The target was a META domain-containing protein from Haloactinopolyspora.

Target sequence: MRRLRILAAVASIALIAACGGNDDQTTAVPEDGSGSTSAGEPTGDGTDTSTTPVAGNTWVVQRVKTADASIKAKQDLGAYLQITKDGDVEGNTSCNGFGGSAEVGDGVVTFEPLLATKKACSGKRGDLDTAILGVLQGKVETEISGDTMTMTNTDGATLTFTIGEPPATEM

Starting minibinder sequence: SRERRRFARRMIRYHVRFFRRKLRRGIITRKEFKKAVRIAKMLIRLGEFRQLREELRKNFPQFSEEDLDVLMAPAQ

Predicted structure:
């Protein structure tokens, strides 16, 4: 077990139990437990359960289209959106981090005004920043097909995502 | 970055305790408490304490400047 001093580095994150015995180690039950998704989730027979949900996934930005431009996001730029089941929003435009809240409805996501950091970026990162934050306002029609999500705001601008993982922290 | 994350967790706990006291005293509602926590978590994790002060002032006019001073003090 001496080798496990190494984990100090790697598991640094997890280990120090860092917050003083908080549950960084989440005991045992990291589970959702019971894991047993009970059959018969109250939703009946699951027509809705076959669709990839907006909430609980990481959506990596692929493209933003506006009336004047179409901007492809490089995959490694790390622009993404996450919305939790409680409606908490977190994301990054490749330039700025952003967050806030949204309500996820059937075929629509309604964003409260989002808060973003205020870095100034030039070039594609700046263009993506402006365009992404411009789409994510108010009621945004949302359609998911397979692993692709498309959001269209009332101005007709569209944002296309695919399921993925957020990049490692850029710091 | 480990030190930055540890600092962020401490600051988030400090802010959450402050907001919880305001909630118990009826100075903010439960919706306002959730919003304050969300703003603080986001900006503290990103190290944006100056913006944090501005956003708290803007979104919670019931916080006095002394309240904001107390909140920012540990980040010096």
């Amino acid at each position: 077990m001496r080798r496990l001093r190494i984990l100090a580095a790697v598991a640094s994150i997890a280990l120090i139990a860092a917050c003083g015995g908080n549950d960084d180690q989440t005991t045992a039950v990291p589970e959702d437990g019971s894991g047993s998704t009970s059959a018969g989730e109250p939703t009946g027979d699951g027509t809705d359960t076959s669709t990839t949900p907006v909430a609980g996934n990481t959506w990596v930005v692929q493209r933003v289209k506006t009336a004047d431009a179409s901007i492809k996001a490089k995959q490694d730029l790390g622009a993404y959106l996450q919305i939790t089941k409680d409606g908490d929003v977190e994301g990054n435009t490749s330039c700025n981090g952003f967050g806030g809240s949204a309500e996820v409805g059937d075929g629509v996501v309604t964003f409260e005004p989002l808060l973003a950091t205020k870095k100034a970026c030039s070039g594609k990162r700046g263009d993506l920043d402006t365009a992404i934050l411009g789409v994510l306002q108010g009621k945004v029609e949302t359609e998911i097909s397979g692993d692709t999500m498309t959001m269209t705001n009332t101005d007709g601008a569209t944002l296309t995502f695919t399921i993925g993982e957020p990049p490692a922290t850029e710091m | 970055s480990r030190e930055r994350r540890r600092f962020a967790r401490r600051m988030i706990r400090y802010h959450v305790r402050f907001f919880r006291r305001k909630l118990r005293r009826g100075i903010i509602t439960r919706k306002e408490f959730k919003k304050a926590v969300r703003i603080a978590k986001m900006l503290i994790r990103l190290g944006e304490f100056r913006q944090l002060r501005e956003e708290l002032r803007k979104n919670f006019p019931q916080f006095s400047e002394e309240d904001l001073d107390v909140l920012m003090a540990p980040a010096q």

Every structure and binding outcome described here was computed rather than measured.

The first variant, Leu46His, replaced a leucine in the binder's second helix that only grazed target Gly97, Thr117 and Met171. The change brought a predicted gain, and this variant became the parent. The binder shifted, and His46 settled against Thr117, suggesting that a flat, polar ring suited this partly polar surface better than an aliphatic chain.

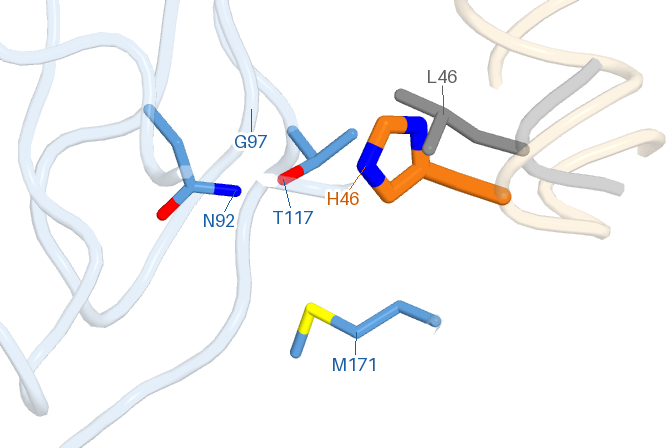
Leu46His, with the old side chain gray, the new one orange, and target Asn92, Gly97, Thr117 and Met171 blue. Each close-up shows one of several predicted models, with close polar atoms joined by dashes; only those that persist from model to model count as bonds in the text.

Arg38His, in the same helix, replaced an arginine that formed a salt bridge with target Asp88, rested on Gly100 and hydrogen-bonded to its backbone. This variant was a poorer predicted binder. In an altered pose, histidine kept the Gly100 contacts and lay against Asp88, but a hydrogen bond replaced the salt bridge. As histidine is mostly neutral, the missing charge was the likely cost.

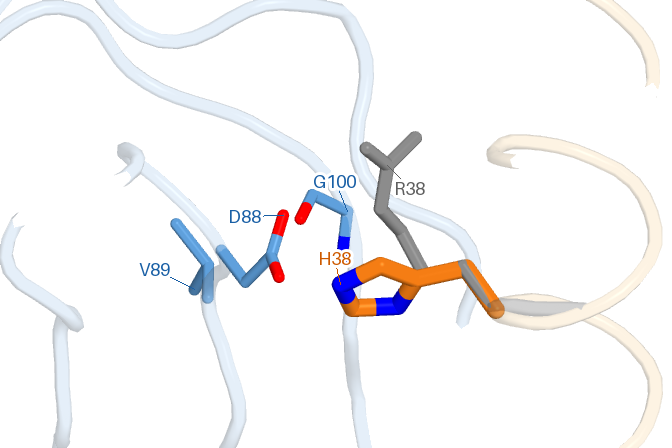
Arg38His near target Asp88 and Gly100, with the old binder laid onto the new pose.

His46Ile exchanged the ring resting on target Thr117 for a branched hydrocarbon. The predicted loss was large, and His46 was retained. The binder could no longer be placed reliably, so there were no contacts to interpret, although a preference for a polar ring would fit the result.

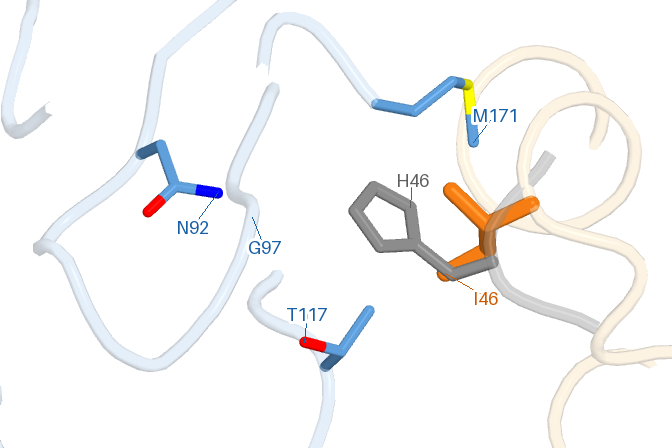
His46Ile beside target Asn92, Gly97, Thr117 and Met171.

In the third helix, Glu55Phe altered a residue lying against target Leu115. The change was expected to hurt. Phenylalanine still touched Leu115, but binder Arg38 lost its hold on target Gly100 while leaning onto Asp88, and binder Met42 parted from target Ala116. The bulky ring may have disturbed the seating of the second helix.

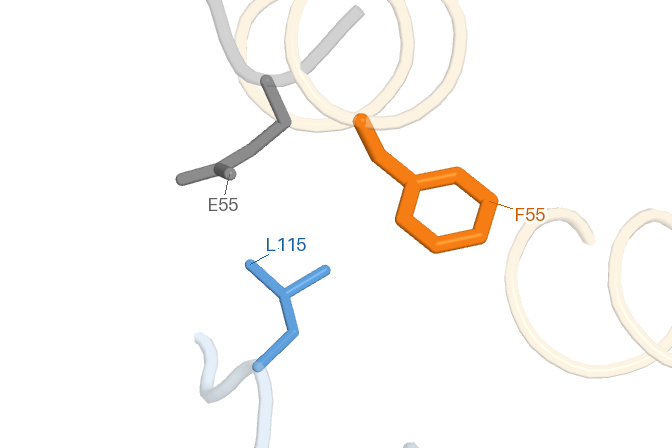
Glu55Phe next to target Leu115.

Gln51Arg, also in the third helix, replaced a glutamine that hydrogen-bonded to the backbone of target Ala116 and lay along Lys118. It gave a much poorer predicted binder, with no dependable pose. Arginine was plausibly too long to reproduce the hydrogen bond, and would have brought positive charge close to Lys118.

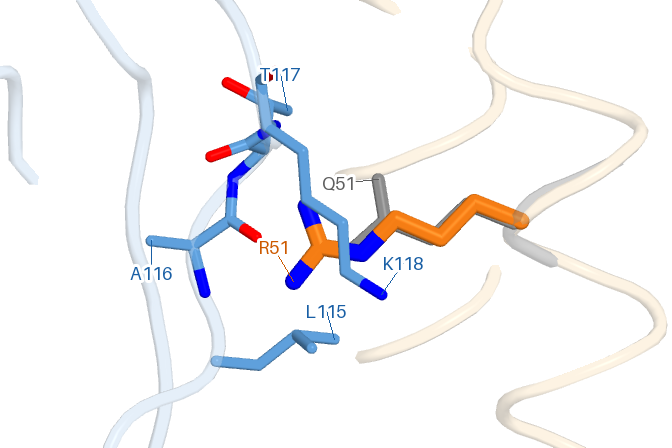
Gln51Arg laid onto the parent's pose, near target Ala116 and Lys118.

Met42Pro changed a second-helix residue in contact with target Phe98, Leu115, Ala116 and Thr117. A large predicted loss followed, and the arrangement of the complex became uncertain. Proline cannot donate a backbone hydrogen bond, so it probably distorted the helix as well as removing hydrophobic bulk.

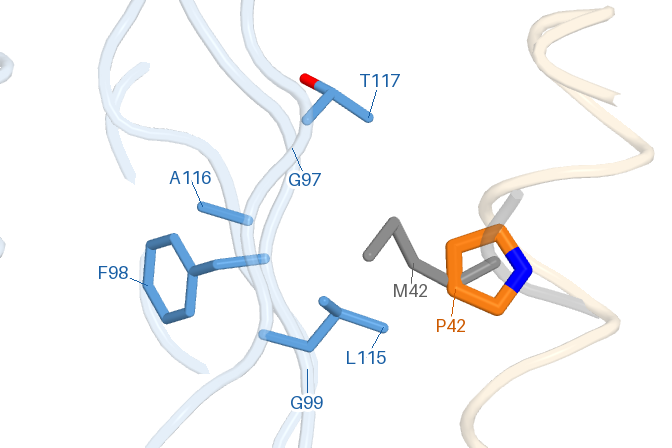
Met42Pro laid onto the parent's pose, near target Phe98, Leu115, Ala116 and Thr117.

Met42Glu put an acid in place of the same methionine, facing target Phe98 and Leu115. This was expected to hurt considerably. No convincing binding mode emerged, perhaps because burying a carboxylate against nonpolar groups strips it of water without offering a partner.

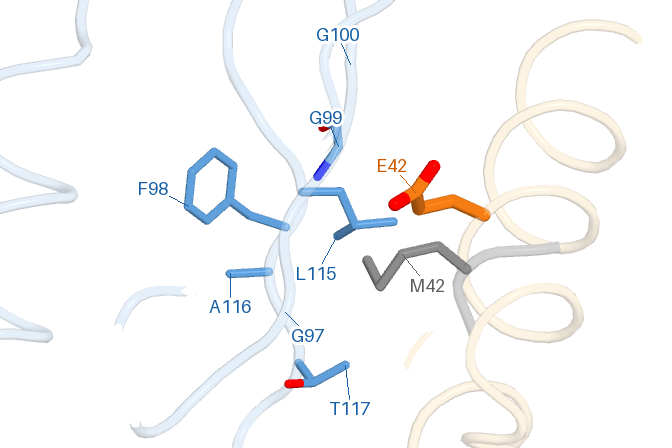
Met42Glu facing target Phe98, Leu115, Ala116 and Thr117.

Arg38Lys substituted another basic residue for the arginine that engaged target Asp88 and Gly100. Predicted binding was essentially unchanged, and the parent kept Arg38. With the binder repositioned, lysine preserved the salt bridge and traded the Gly100 contacts for a hydrogen bond to target Ser101. Together with the histidine variant, this suggested that charge mattered more than contact with Gly100.

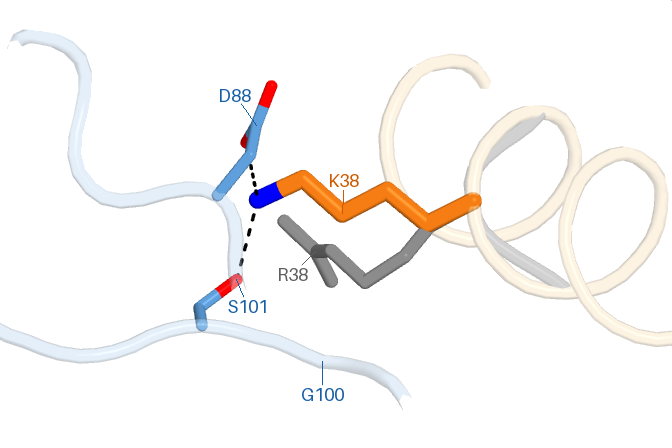
Arg38Lys near target Asp88, Gly100 and Ser101, with the old binder laid onto the new pose.

Met42Leu replaced the flexible methionine spanning target Phe98, Leu115, Ala116 and Thr117 with a shorter, branched side chain. The predicted gain was large, and the variant became the new parent. Leucine kept Phe98 and Leu115, gave up Ala116 and Thr117, and reached Gly97. It probably fitted the patch more snugly, with less conformational freedom to lose on binding.

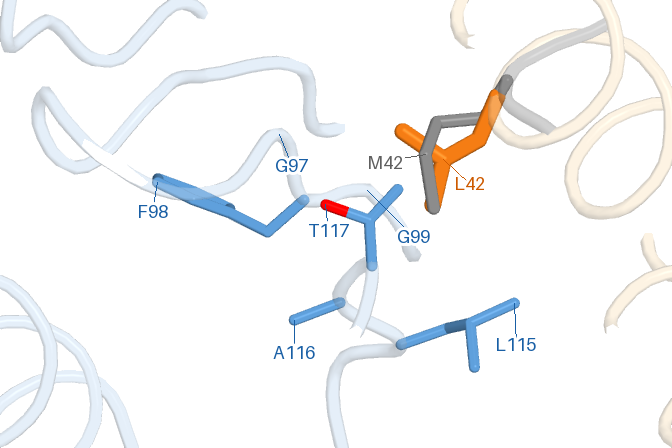
Met42Leu among target Gly97, Phe98, Leu115, Ala116 and Thr117.

His46Leu restored the starting residue where histidine now touched target Gly97 and Thr117. The result was a far poorer predicted binder. Leucine met the same residues from a shifted pose, so the contacts alone did not explain the loss. Histidine's shape or polarity appeared to matter with either methionine or leucine at position 42.

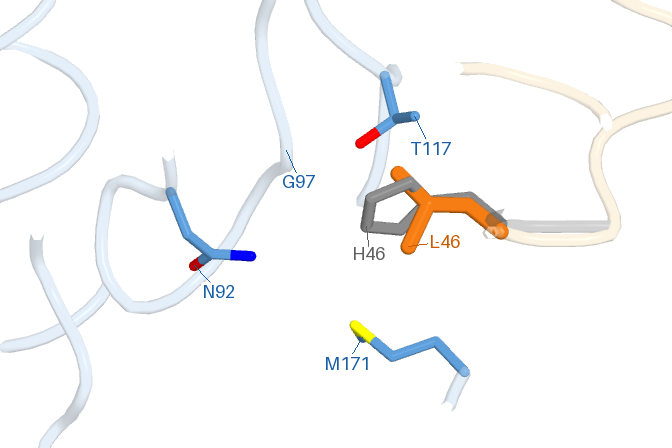
His46Leu beside target Asn92, Gly97, Thr117 and Met171.

Glu55Pro replaced the glutamate adjoining target Leu115. The change was expected to hurt severely and left no trustworthy model of the complex. Proline may have disrupted the third helix, which also presented binder Gln51 to the target.

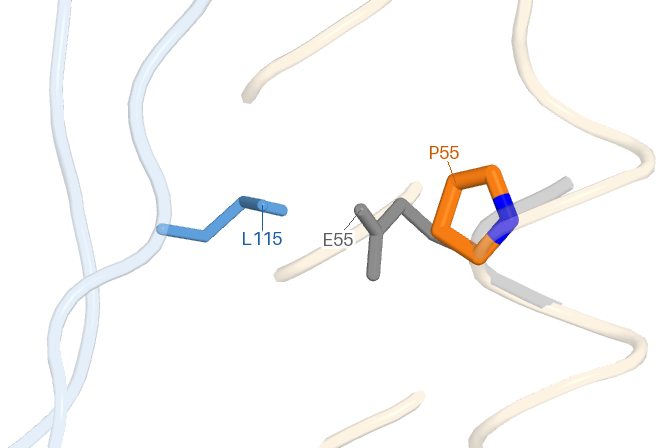
Glu55Pro laid onto the parent's pose, next to target Leu115.

Glu48Leu altered the loop between the second and third helices, where glutamate rested against target Thr117. It produced a large predicted loss. Leucine maintained that contact, although the binder moved. The contacts offered no clear cause, but a charged side chain may have better supported the loop's conformation or its exposure to water.

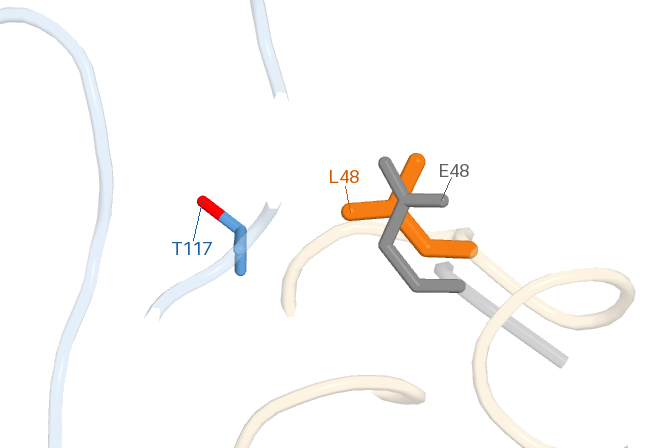
Glu48Leu next to target Thr117.

Leu43Val shortened a second-helix side chain that pressed on target Leu115. This variant was a much poorer predicted binder. Valine lost Leu115 and merely brushed target Thr117, which binder Leu42 now also touched. Leucine's reach was probably needed to complete the hydrophobic cluster around Leu115.

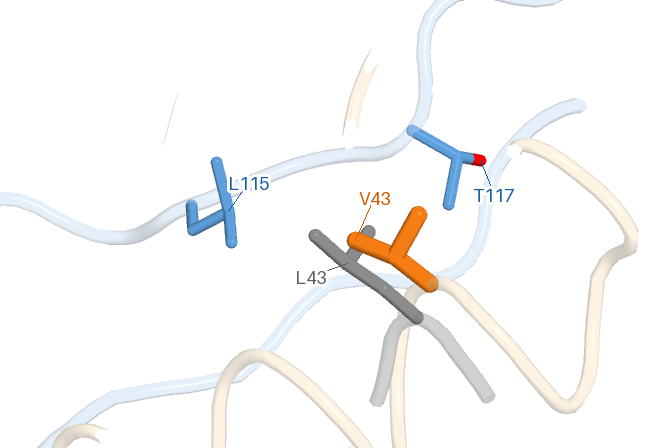
Leu43Val near target Leu115 and Thr117.

Leu42Arg introduced a long, basic side chain where leucine covered target Gly97, Phe98 and Leu115. The predicted loss was severe, and the binder's position was unresolved. Taken with the glutamate variant, this implied that the patch tolerated neither sign of charge.

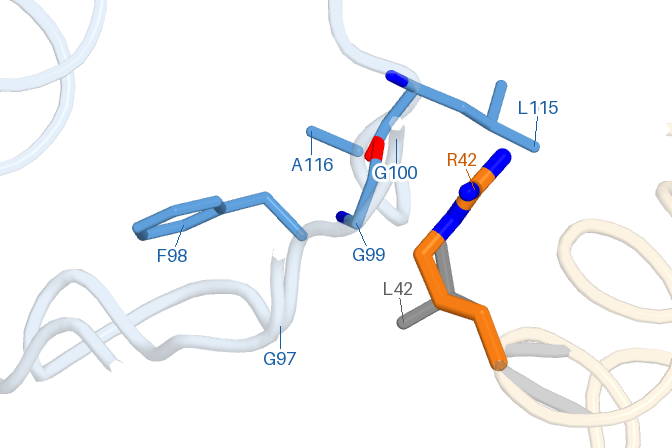
Leu42Arg laid onto the parent's pose, near target Gly97, Phe98 and Leu115.

Leu42Val placed a smaller hydrophobic residue at the same contact with target Gly97, Phe98 and Leu115. It was expected to hurt greatly. The pose changed, and valine touched Phe98 and Gly99 but neither Gly97 nor Leu115. Hydrophobicity alone therefore seemed insufficient: valine was probably too short, and it is also less suited to a helix.

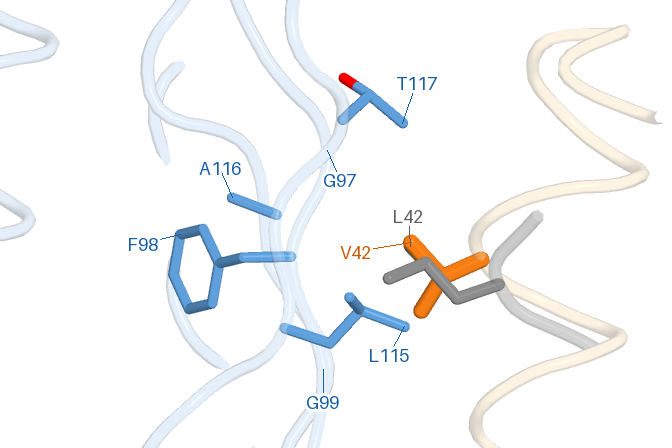
Leu42Val among target Gly97, Phe98, Gly99 and Leu115.

Gln51Asp put a shorter, acidic residue in place of the glutamine that bonded to the target's Ala116 backbone and lay along Lys118. The outcome was a predicted loss. Aspartate lacked the hydrogen bond and scarcely reached Lys118. As the binder shifted, its Leu42 gained contact with target Thr117 and its Glu48 lost it. A charge complementary to lysine apparently could not make up for glutamine's length and hydrogen-bonding amide.

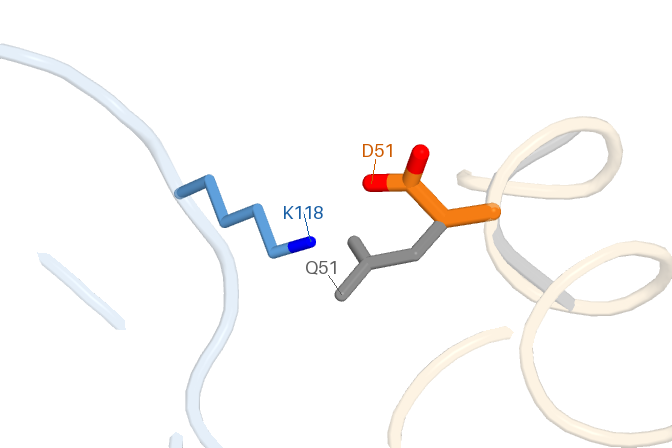
Gln51Asp near target Lys118, with the old binder laid onto the new pose.

The best design overall was Met42Leu+Leu46His, a far better predicted binder than the starting design, with a confidently modelled interface.

Final sequence: SRERRRFARRMIRYHVRFFRRKLRRGIITRKEFKKAVRIAKLLIRHGEFRQLREELRKNFPQFSEEDLDVLMAPAQ

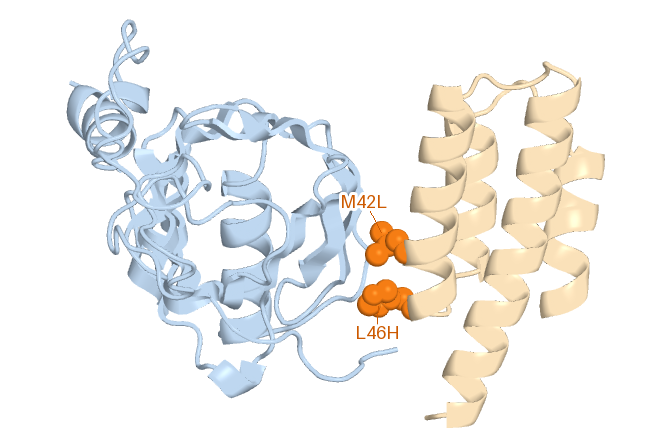
The final complex, with the target pale blue, the binder pale orange, and the Met42Leu+Leu46His side chains as orange spheres.

The predictions favored a hydrophobic center in which binder Ile39, Leu42 and Leu43 gathered around target Leu115, with Leu42 also covering Gly97 and Phe98. Leucine was the best residue tried at both 42 and 43. Around this center they favored polar side chains on the binder: histidine at 46 against target Gly97 and Thr117, a positive arginine or lysine at 38 opposite Asp88, glutamine at 51 for the Ala116 backbone, and glutamates at 48 and 55 against Thr117 and Leu115, respectively. In the final model, binder Arg45 also formed a salt bridge with target Glu90, while binder Arg4 and Arg5 touched target Met171 and Thr169. Like Ile39, these arginines were never varied, so their importance remained untested.

The predictions disfavored charge at 42, shortening to valine at 42 or 43, proline at helical positions 42 and 55, and arginine or aspartate at 51. They also argued against making the surrounding positions more hydrophobic, since leucine or isoleucine at 46, leucine at 48 and phenylalanine at 55 each gave a poorer predicted binder than the polar residue.